# Tuning a nanobody against cold shock-like protein CspA

The target is the cold shock-like protein CspA from Alphaproteobacteria: MAKGEVRWFNYKKGYGFISQDGQEENDVFVHISAVKASGITKLQEGQKVEYEIKEQKNGKMAAENLKTSE

The starting binder is this nanobody, numbered sequentially along its chain: QVQLQESGGGLVQAGGSLRLSCAASGSSISLYDMGWYRQAPGKEREFVAAITREGFRPYRDSVKGRFTISRDNAKNTVYLQMNSLKPEDTAVYYCAASEDYGPDADEYWGQGTQVTVSS

Computed backbone of the complex, before any changes:
Amino acid sequence: MAKGEVRWFNYKKGYGFISQDGQEENDVFVHISAVKASGITKLQEGQKVEYEIKEQKNGKMAAENLKTSE
Amino acid sequence: QVQLQESGGGLVQAGGSLRLSCAASGSSISLYDMGWYRQAPGKEREFVAAITREGFRPYRDSVKGRFTISRDNAKNTVYLQMNSLKPEDTAVYYCAASEDYGPDADEYWGQGTQVTVSS
């Protein structure tokens, strides 16, 4: 699993971006459906997360199977 | 509405570099999430890289570390710096603008620029 920090999440748009630990200038997209499917109620900016990176049909990469670090 | 025109494609040897440009007119690129896609013969158009209005830069995994997207709002232009090119990068590269990054966003497209990487 990859590790990162939520840099931005816009609930009106229904998505956000994670800055991957140890990776400069590599932002990972996360959709609210993946957040909900992971059993997470709300992601906040600065929240540390673990996740899997999956390639979507169009080649875009997305975070899935998220876990928060409490 | 925004209009997009790509340039900078060409023939390059494997291991070489190219810089693509996407000049926009009709609207400011600051209002859009900007991206690059590519389409190889017989394949579906696939995502390469994007730069959002907020400055986030997602990449296709196979180009990460080799390609860099950037934008210059003053010149209303987006760039794709392509380093360490491989024959599998051969494709028509398209610039796109959309109002949202999500999978269902409406997009405006350029006409494409050919990139050919020879071994």
């Amino acid at each position: 699993m990859a590790k990162g920090e939520v840099r931005w999440f816009n609930y009106k748009k229904g998505y956000g971006f994670i800055s991957q630990d140890g990776q400069e200038e590599n932002d990972v997209f996360v959709h609210i459906s993946a957040v909900k499917a992971s059993g997470i109620t709300k992601l906040q900016e600065g929240q540390k997360v673990e996740y899997e990176i999956k390639e979507q049909k169009n080649g875009k990469m997305a975070a899935e199977n998220l876990k928060t670090s409490e | 509405q925004v209009q997009l025109q790509e340039s900078g494609g060409g023939l390059v040897q494997a291991g070489g570099s190219l810089r693509l440009s996407c000049a926009a007119s009709g609207s400011s690129i600051s209002l859009y999430d900007m991206g690059w896609y590519r389409q190889a013969p017989g394949k579906e158009r696939e995502f390469v890289a994007a730069i959002t209005r907020e400055g986030f830069r997602p990449y296709r995994d196979s180009v990460k570390g080799r390609f860099t997207i950037s934008r210059d709002n003053a010149k209303n232009t987006v760039y794709l710096q392509m380093n360490s090119l491989k024959p599998e990068d051969t494709a028509v590269y398209y610039c796109a603008a959309s109002e949202d990054y999500g999978p269902d966003a409406d997009e405006y497209w350029g006409q494409g620029t050919q990139v050919t990487v020879s071994s």

All structures and changes in binding described here are computed predictions, and none has been confirmed by measurement.

## The loops facing the target's aromatic side chains

The first candidate changes the binder's aspartate 33 to tryptophan in CDR1 and phenylalanine 56 to tyrosine in CDR2. Asp33 only grazes the target's Tyr15, while Phe56 rests against its Arg7, Trp8, Phe17 and Asp27. Swapped into the starting design, the pair is predicted to impair binding severely. No reliable bound structure emerges, so the contacts cannot show which mutation is responsible. Neither is kept.

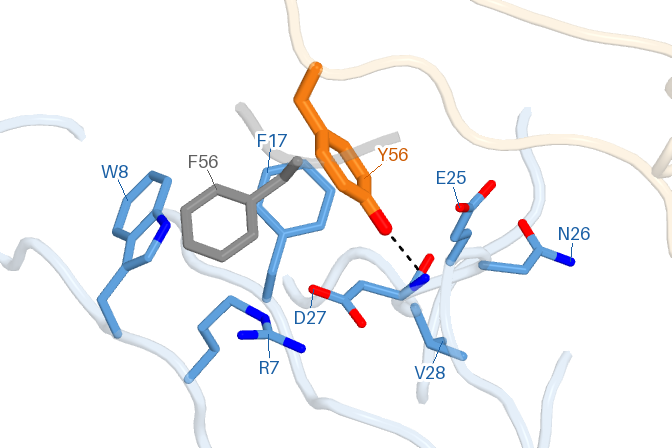
Phenylalanine 56 to tyrosine, with the old side chain in gray, the new one in orange and target residues, including Arg7, Trp8, Phe17 and Asp27, in blue. Dashes in these pictures mark polar contacts in a single prediction; only those that persist from model to model count as bonds in the text.

In CDR3, the next candidate changes aspartate 100 to phenylalanine. Asp100 forms a salt bridge with the target's Lys13. The mutation leaves the nanobody a weaker binder in the prediction. Phe100 finds no stable partner, although the binder's Tyr59 gains contact with target Asn26. Losing the charge pair probably costs more than that contact returns, and Asp100 stays.

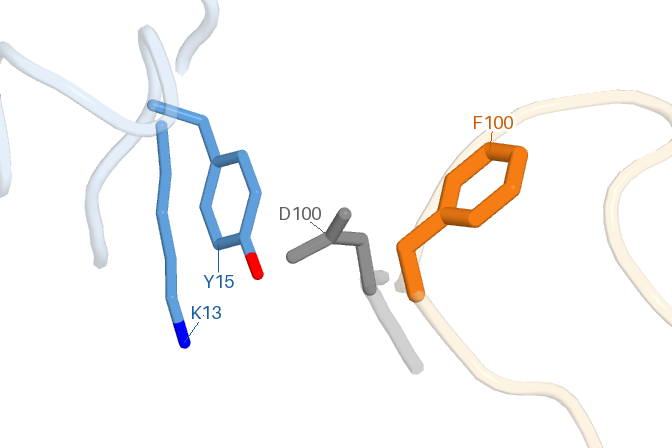
Aspartate 100 to phenylalanine, beside target Lys13 and Tyr15.

Another candidate combines phenylalanine 56 to lysine with glycine 102 to alanine. Phe56 covers the target patch around Trp8 and Phe17, and Gly102 in CDR3 brushes the target's Tyr15, Phe29 and Lys60. Should the binder carry both, its affinity is expected to fall steeply. The complex cannot be modeled with confidence, and both are dropped. A positive charge may sit poorly among aromatic rings and near target Arg7, but the alanine could also contribute.

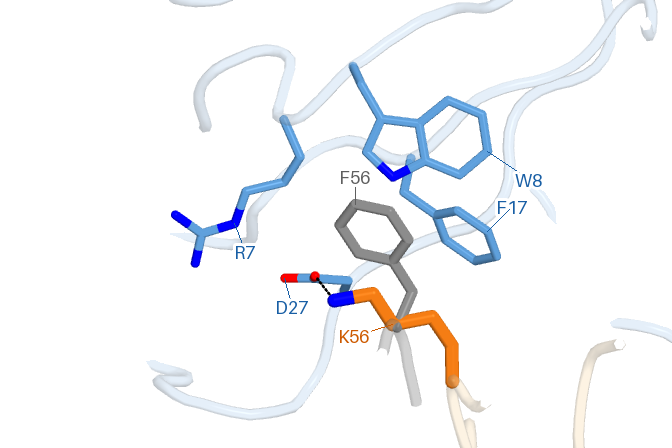
Phenylalanine 56 to lysine, with target Arg7, Trp8, Phe17 and Asp27.

Aspartate 33 to tryptophan is now tried alone, at the edge of target Tyr15. Modeling suggests that the binder loses much of its affinity, again without a dependable bound structure. The large indole may simply not fit where the short aspartate does. This rejected mutation could account for the first candidate's result by itself, which leaves the effect of Tyr56 unknown.

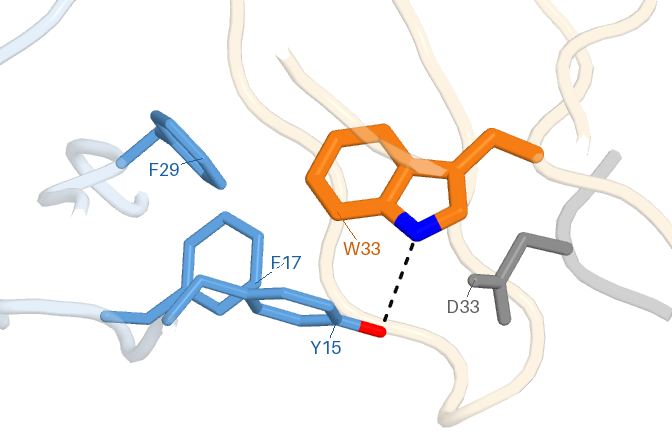
Aspartate 33 to tryptophan, near target Tyr15, Phe17 and Phe29.

Two CDR3 neighbors change next, glutamate 99 to glycine and aspartate 100 to glutamine. Glu99 has no lasting target contact, whereas Asp100 pairs with target Lys13. In the model, this variant seems to bind far less strongly than the best design so far. Its placement is uncertain, and it is set aside. Removing two negative charges may weaken attraction to the lysine, and glycine may loosen the loop.

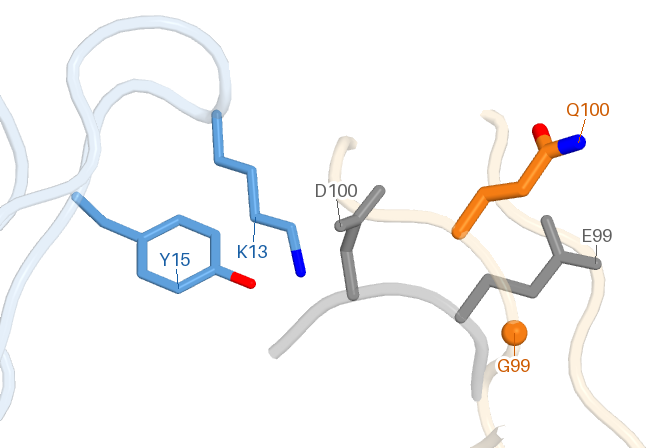
Glutamate 99 to glycine and aspartate 100 to glutamine, laid onto the earlier design's pose beside target Lys13 and Tyr15.

The following candidate changes threonine 52 to alanine in CDR2 and aspartate 100 to methionine. Thr52 leans on the target's Phe17, and Asp100 supplies the salt bridge to its Lys13. When binding is computed, the variant is much weaker than the best design so far. No trustworthy complex results, and neither mutation is kept. Reduced packing and the missing charge are both plausible causes.

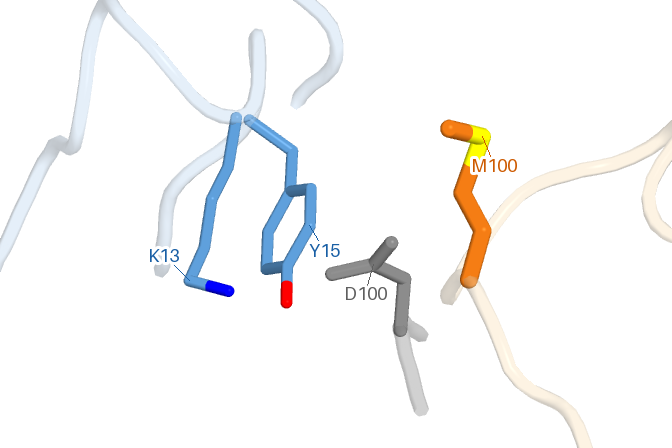
Aspartate 100 to methionine, with target Lys13 and Tyr15.

Within CDR2, phenylalanine 56 to lysine is paired with arginine 57 to histidine. Phe56 lies on the target's Trp8 and Phe17, while Arg57 makes a salt bridge with target Glu25 and a backbone hydrogen bond to Asp27. Introduced into the best design so far, these changes greatly impair predicted binding and are discarded. With no credible bound arrangement to inspect, one can only infer that exchanging a hydrophobic ring for a charge, losing the arginine's salt bridge, or both, does the damage.

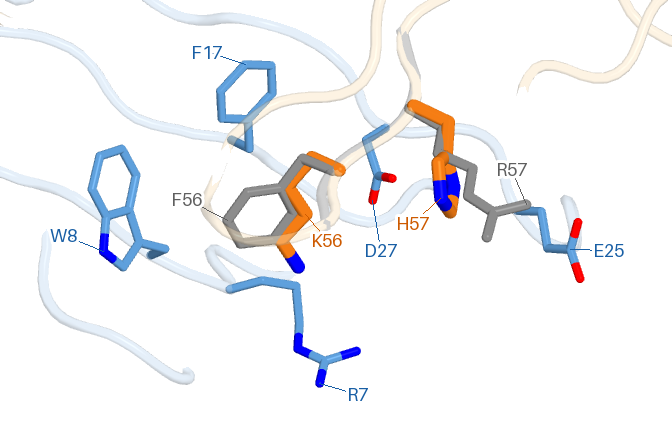
Phenylalanine 56 to lysine and arginine 57 to histidine, laid onto the earlier design's pose with target Arg7, Trp8, Phe17, Glu25 and Asp27.

Next comes tyrosine 101 to leucine in CDR3. Tyr101 nestles among the target's Tyr15, Phe17, Phe29 and Lys60, and its backbone hydrogen bonds to Tyr15 and Lys60. The mutation leaves a far weaker predicted binder, with no well-defined position on the target. Leucine is hydrophobic, but it probably cannot replace a broad, flat ring within this aromatic cluster. Tyr101 stays.

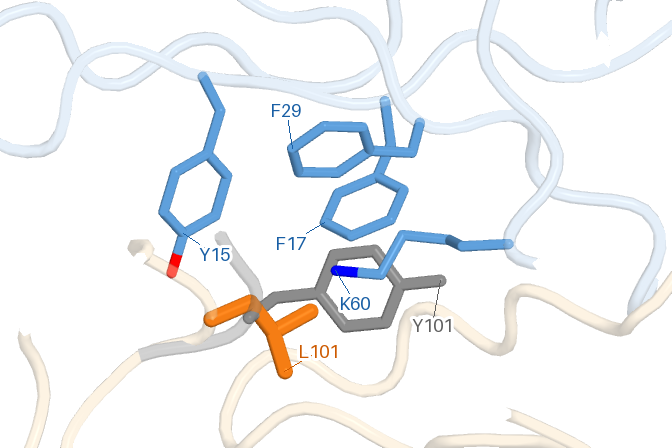
Tyrosine 101 to leucine, among target Tyr15, Phe17, Phe29 and Lys60.

## The interface rim and the middle of CDR3

The next candidate changes glycine 55 to leucine in CDR2 and glutamate 107 to leucine in CDR3. Gly55 just reaches target Asp27, and Glu107 just reaches target Lys60. With both in place, the binder's affinity is expected to rise. Leu55 still only skims Asp27 and Leu107 has no consistent partner, but the binder's Pro103 now meets target His31. The leucines' own contacts do not explain the gain, which may be indirect and cannot be assigned to either alone. Both are carried forward.

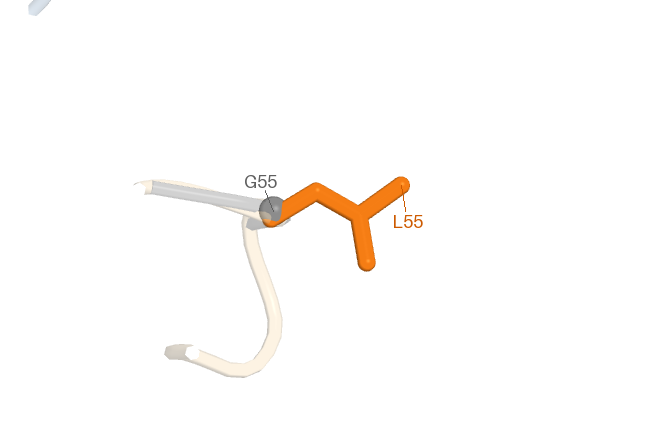
Glycine 55 to leucine, with no target residue close enough to be drawn.

On this new background, proline 103 to serine replaces the CDR3 residue lying against target His31. Modeling suggests that the binder gains affinity. Ser103 holds no steady contact, and the binder's Tyr101 loses its packing and backbone hydrogen bond with target Tyr15. These losses do not account for an improvement, though releasing proline's backbone constraint might let the loop settle more comfortably. Ser103 joins the best design so far.

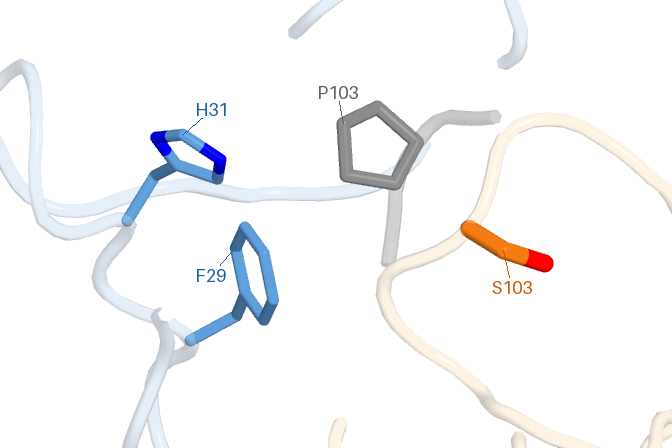
Proline 103 to serine, near target Phe29 and His31.

One position earlier, glycine 102 to arginine puts a long side chain where the binder lightly touches target Tyr15 and Phe29. This variant seems, by prediction, to bind about as strongly as the best design so far. Arg102 lies across the target's Tyr15, Phe29 and His31, and hydrogen bonds to His31 and the backbone of Lys13. However, the binder's Asp100 stops packing against Tyr15. That loss, with the cost of immobilizing and partly desolvating an arginine, may cancel the gains. Gly102 stays.

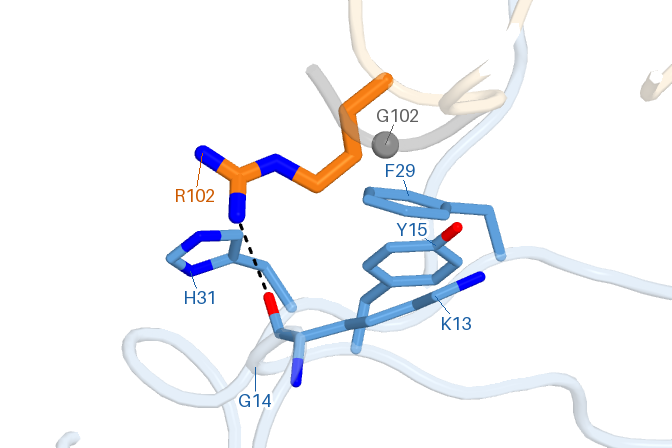
Glycine 102 to arginine, with target Lys13, Gly14, Tyr15, Phe29 and His31.

Aspartate 100 to valine is then combined with glycine 102 to methionine. By now Asp100 both hydrogen bonds to and packs against target Tyr15, while Gly102 grazes that ring and Phe29. Assessed computationally, the variant binds far less strongly than the best design so far. Met102 contacts target Tyr15, Phe29 and His31, and the binder's Tyr101 returns to Tyr15, but Val100 hardly reaches that residue. Losing the aspartate is a likely cause, given the earlier result with Phe100, although methionine may share the blame. Both are dropped.

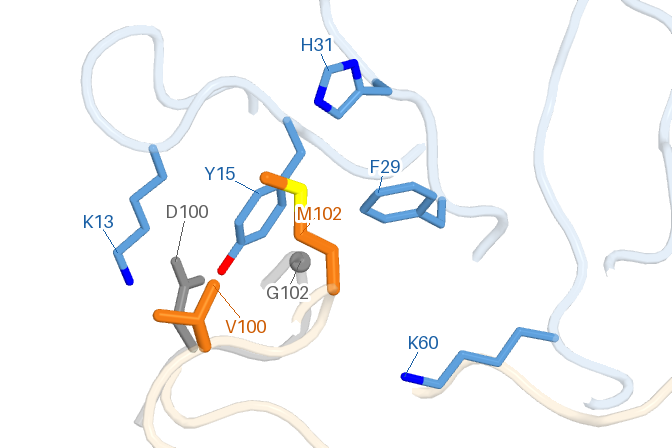
Aspartate 100 to valine and glycine 102 to methionine, with target Lys13, Tyr15, Phe29, His31 and Lys60.

## CDR2 and CDR3 along the target's strands

A further candidate changes phenylalanine 56 to isoleucine and serine 103 to aspartate. Phe56 sits against target Arg7, Trp8, Phe17 and Asp27, while Ser103 has no regular partner. Placed in the best design so far, the pair sharply reduces predicted binding. Ile56 keeps those contacts except Arg7, and Asp103 makes no lasting contact. The binder's Glu54 also leaves target Trp8, and its Arg57 loses backbone hydrogen bonding to target Asp27. Isoleucine branches close to the backbone and may shift CDR2, but an effect of the new CDR3 charge cannot be excluded. Neither is retained.

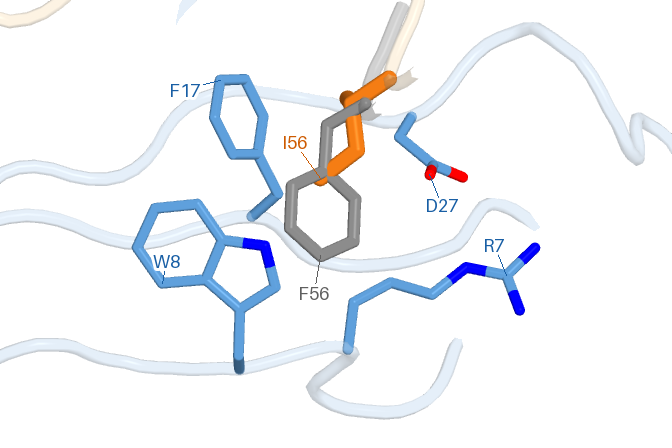
Phenylalanine 56 to isoleucine, with target Arg7, Trp8, Phe17 and Asp27.

Arginine 57 to glutamate reverses the charge of a binder residue whose backbone hydrogen bonds to target Asp27. The mutation leaves the nanobody a much weaker binder in the model, and no convincing complex is found. The target's Glu25 and Asp27 make this neighborhood acidic, so repulsion is a reasonable explanation. Arg57 stays.

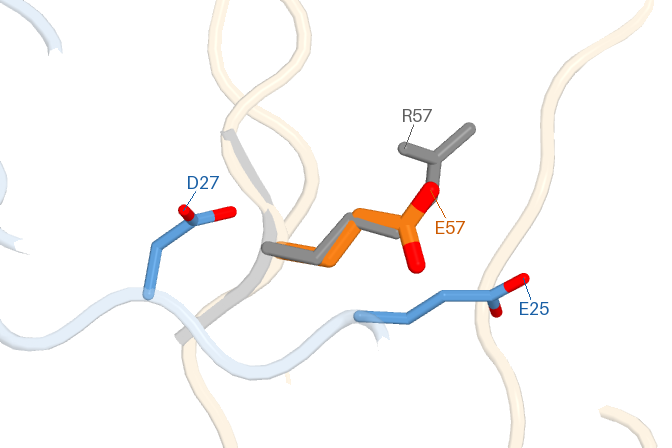
Arginine 57 to glutamate, laid onto the earlier design's pose beside target Glu25 and Asp27.

Back in CDR3, the next mutation is tyrosine 101 to glutamine. Tyr101 currently contacts target Phe17, Phe29 and Lys60, with a backbone hydrogen bond to the lysine. Should the binder carry glutamine here, its predicted affinity falls a long way. Gln101 hydrogen bonds to target Tyr15 and Lys60 and rests on Tyr15, but it gives up both phenylalanines, and the binder's Asp100 loses its packing against Tyr15. As with leucine, the missing ring is the likely problem, and added hydrogen bonds do not appear to compensate. Tyrosine is kept.

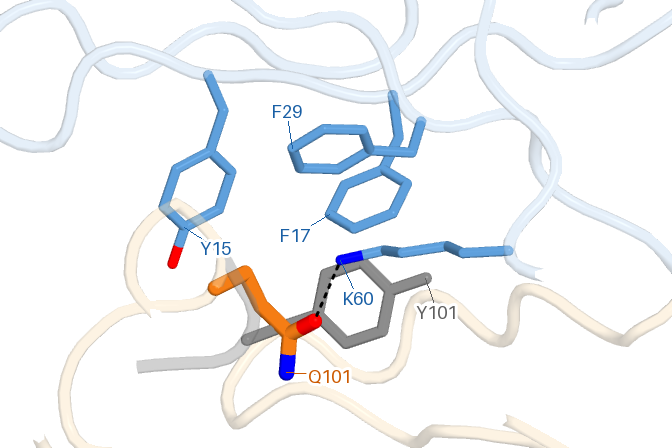
Tyrosine 101 to glutamine, among target Tyr15, Phe17, Phe29 and Lys60.

At the end of CDR2, tyrosine 59 to arginine replaces a residue that lies against target Asn26 and makes a backbone hydrogen bond to it. Modeling suggests that the binder loses affinity. Arg59 hydrogen bonds to the backbone of target Glu25 instead, and the bond between the backbones of binder Arg57 and target Asp27 disappears. The new interaction may draw this stretch out of alignment, and Tyr59 stays.

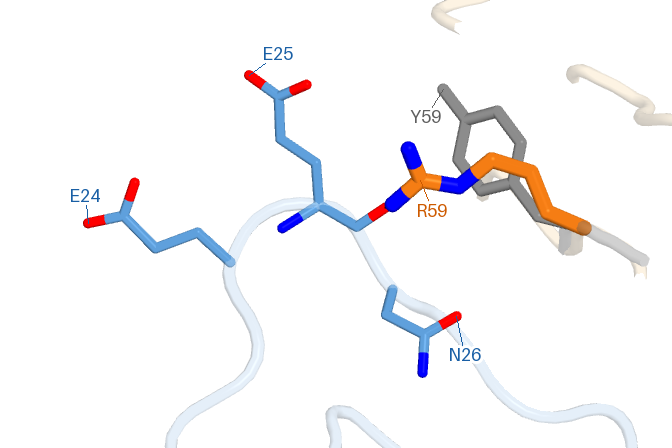
Tyrosine 59 to arginine, near target Glu24, Glu25 and Asn26.

Phenylalanine 56 to leucine revisits the CDR2 position that covers target Arg7, Trp8, Phe17 and Asp27. In the prediction, this variant seems to bind more strongly than the best design so far. Leu56 preserves all these contacts, while in the binder's framework Phe47 gains packing against target Asn58 and Arg60 against target Gly59. Leucine is smaller than phenylalanine and branches farther from the backbone than isoleucine, so it may fill the site while letting the framework sit closer. It is adopted.

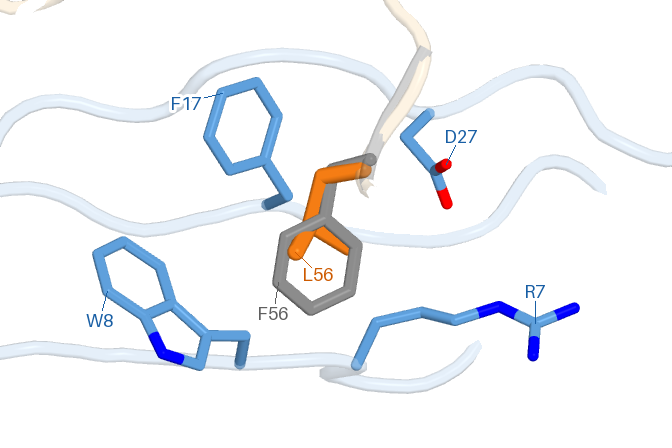
Phenylalanine 56 to leucine, with target Arg7, Trp8, Phe17 and Asp27.

## The whole interface

The best design overall carries glycine 55 to leucine, phenylalanine 56 to leucine, proline 103 to serine and glutamate 107 to leucine. It is predicted to bind far better than the starting design, and its interface is modeled with confidence.

Its sequence is: QVQLQESGGGLVQAGGSLRLSCAASGSSISLYDMGWYRQAPGKEREFVAAITRELLRPYRDSVKGRFTISRDNAKNTVYLQMNSLKPEDTAVYYCAASEDYGSDADLYWGQGTQVTVSS

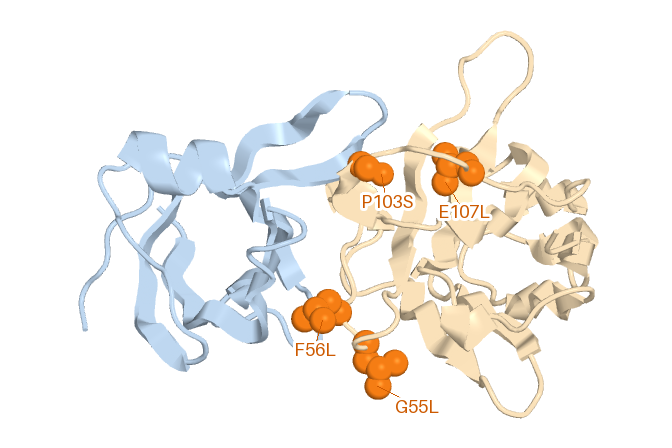
The final complex, with the target in pale blue, the binder in pale orange and the side chains that differ from the start as orange spheres.

The predictions favor a binder that covers the target's exposed aromatic residues with both CDR2 and CDR3. At binder position 101 they favor tyrosine, whose ring meets target Phe17, Phe29 and Lys60. At position 56 they favor a hydrophobic side chain against target Trp8 and Phe17, with leucine preferred to phenylalanine. The binder's Thr52, Glu54 and Pro58 complete that packing.

Around this core, the favored design keeps Asp100 against target Tyr15, Arg57 with its backbone bonded to target Asp27, and Tyr59 against target Asn26. Its Asp104 forms a salt bridge with target Lys60, and framework residues Phe47, Arg60 and Asp61 hold the target segment from Asn58 to Met61. Serine at 103 and the pair of leucines at 55 and 107 are also favored, despite little direct contact.

The predictions argue against tryptophan at binder position 33, a negative charge at 57, arginine at 59, replacing the aspartate at 100 and removing the ring at 101. Lysine and isoleucine at 56 are suspect, though seen only alongside other mutations. Overall, they favor preserving the aromatic packing and CDR2's backbone pairing with the target over simply adding contacts.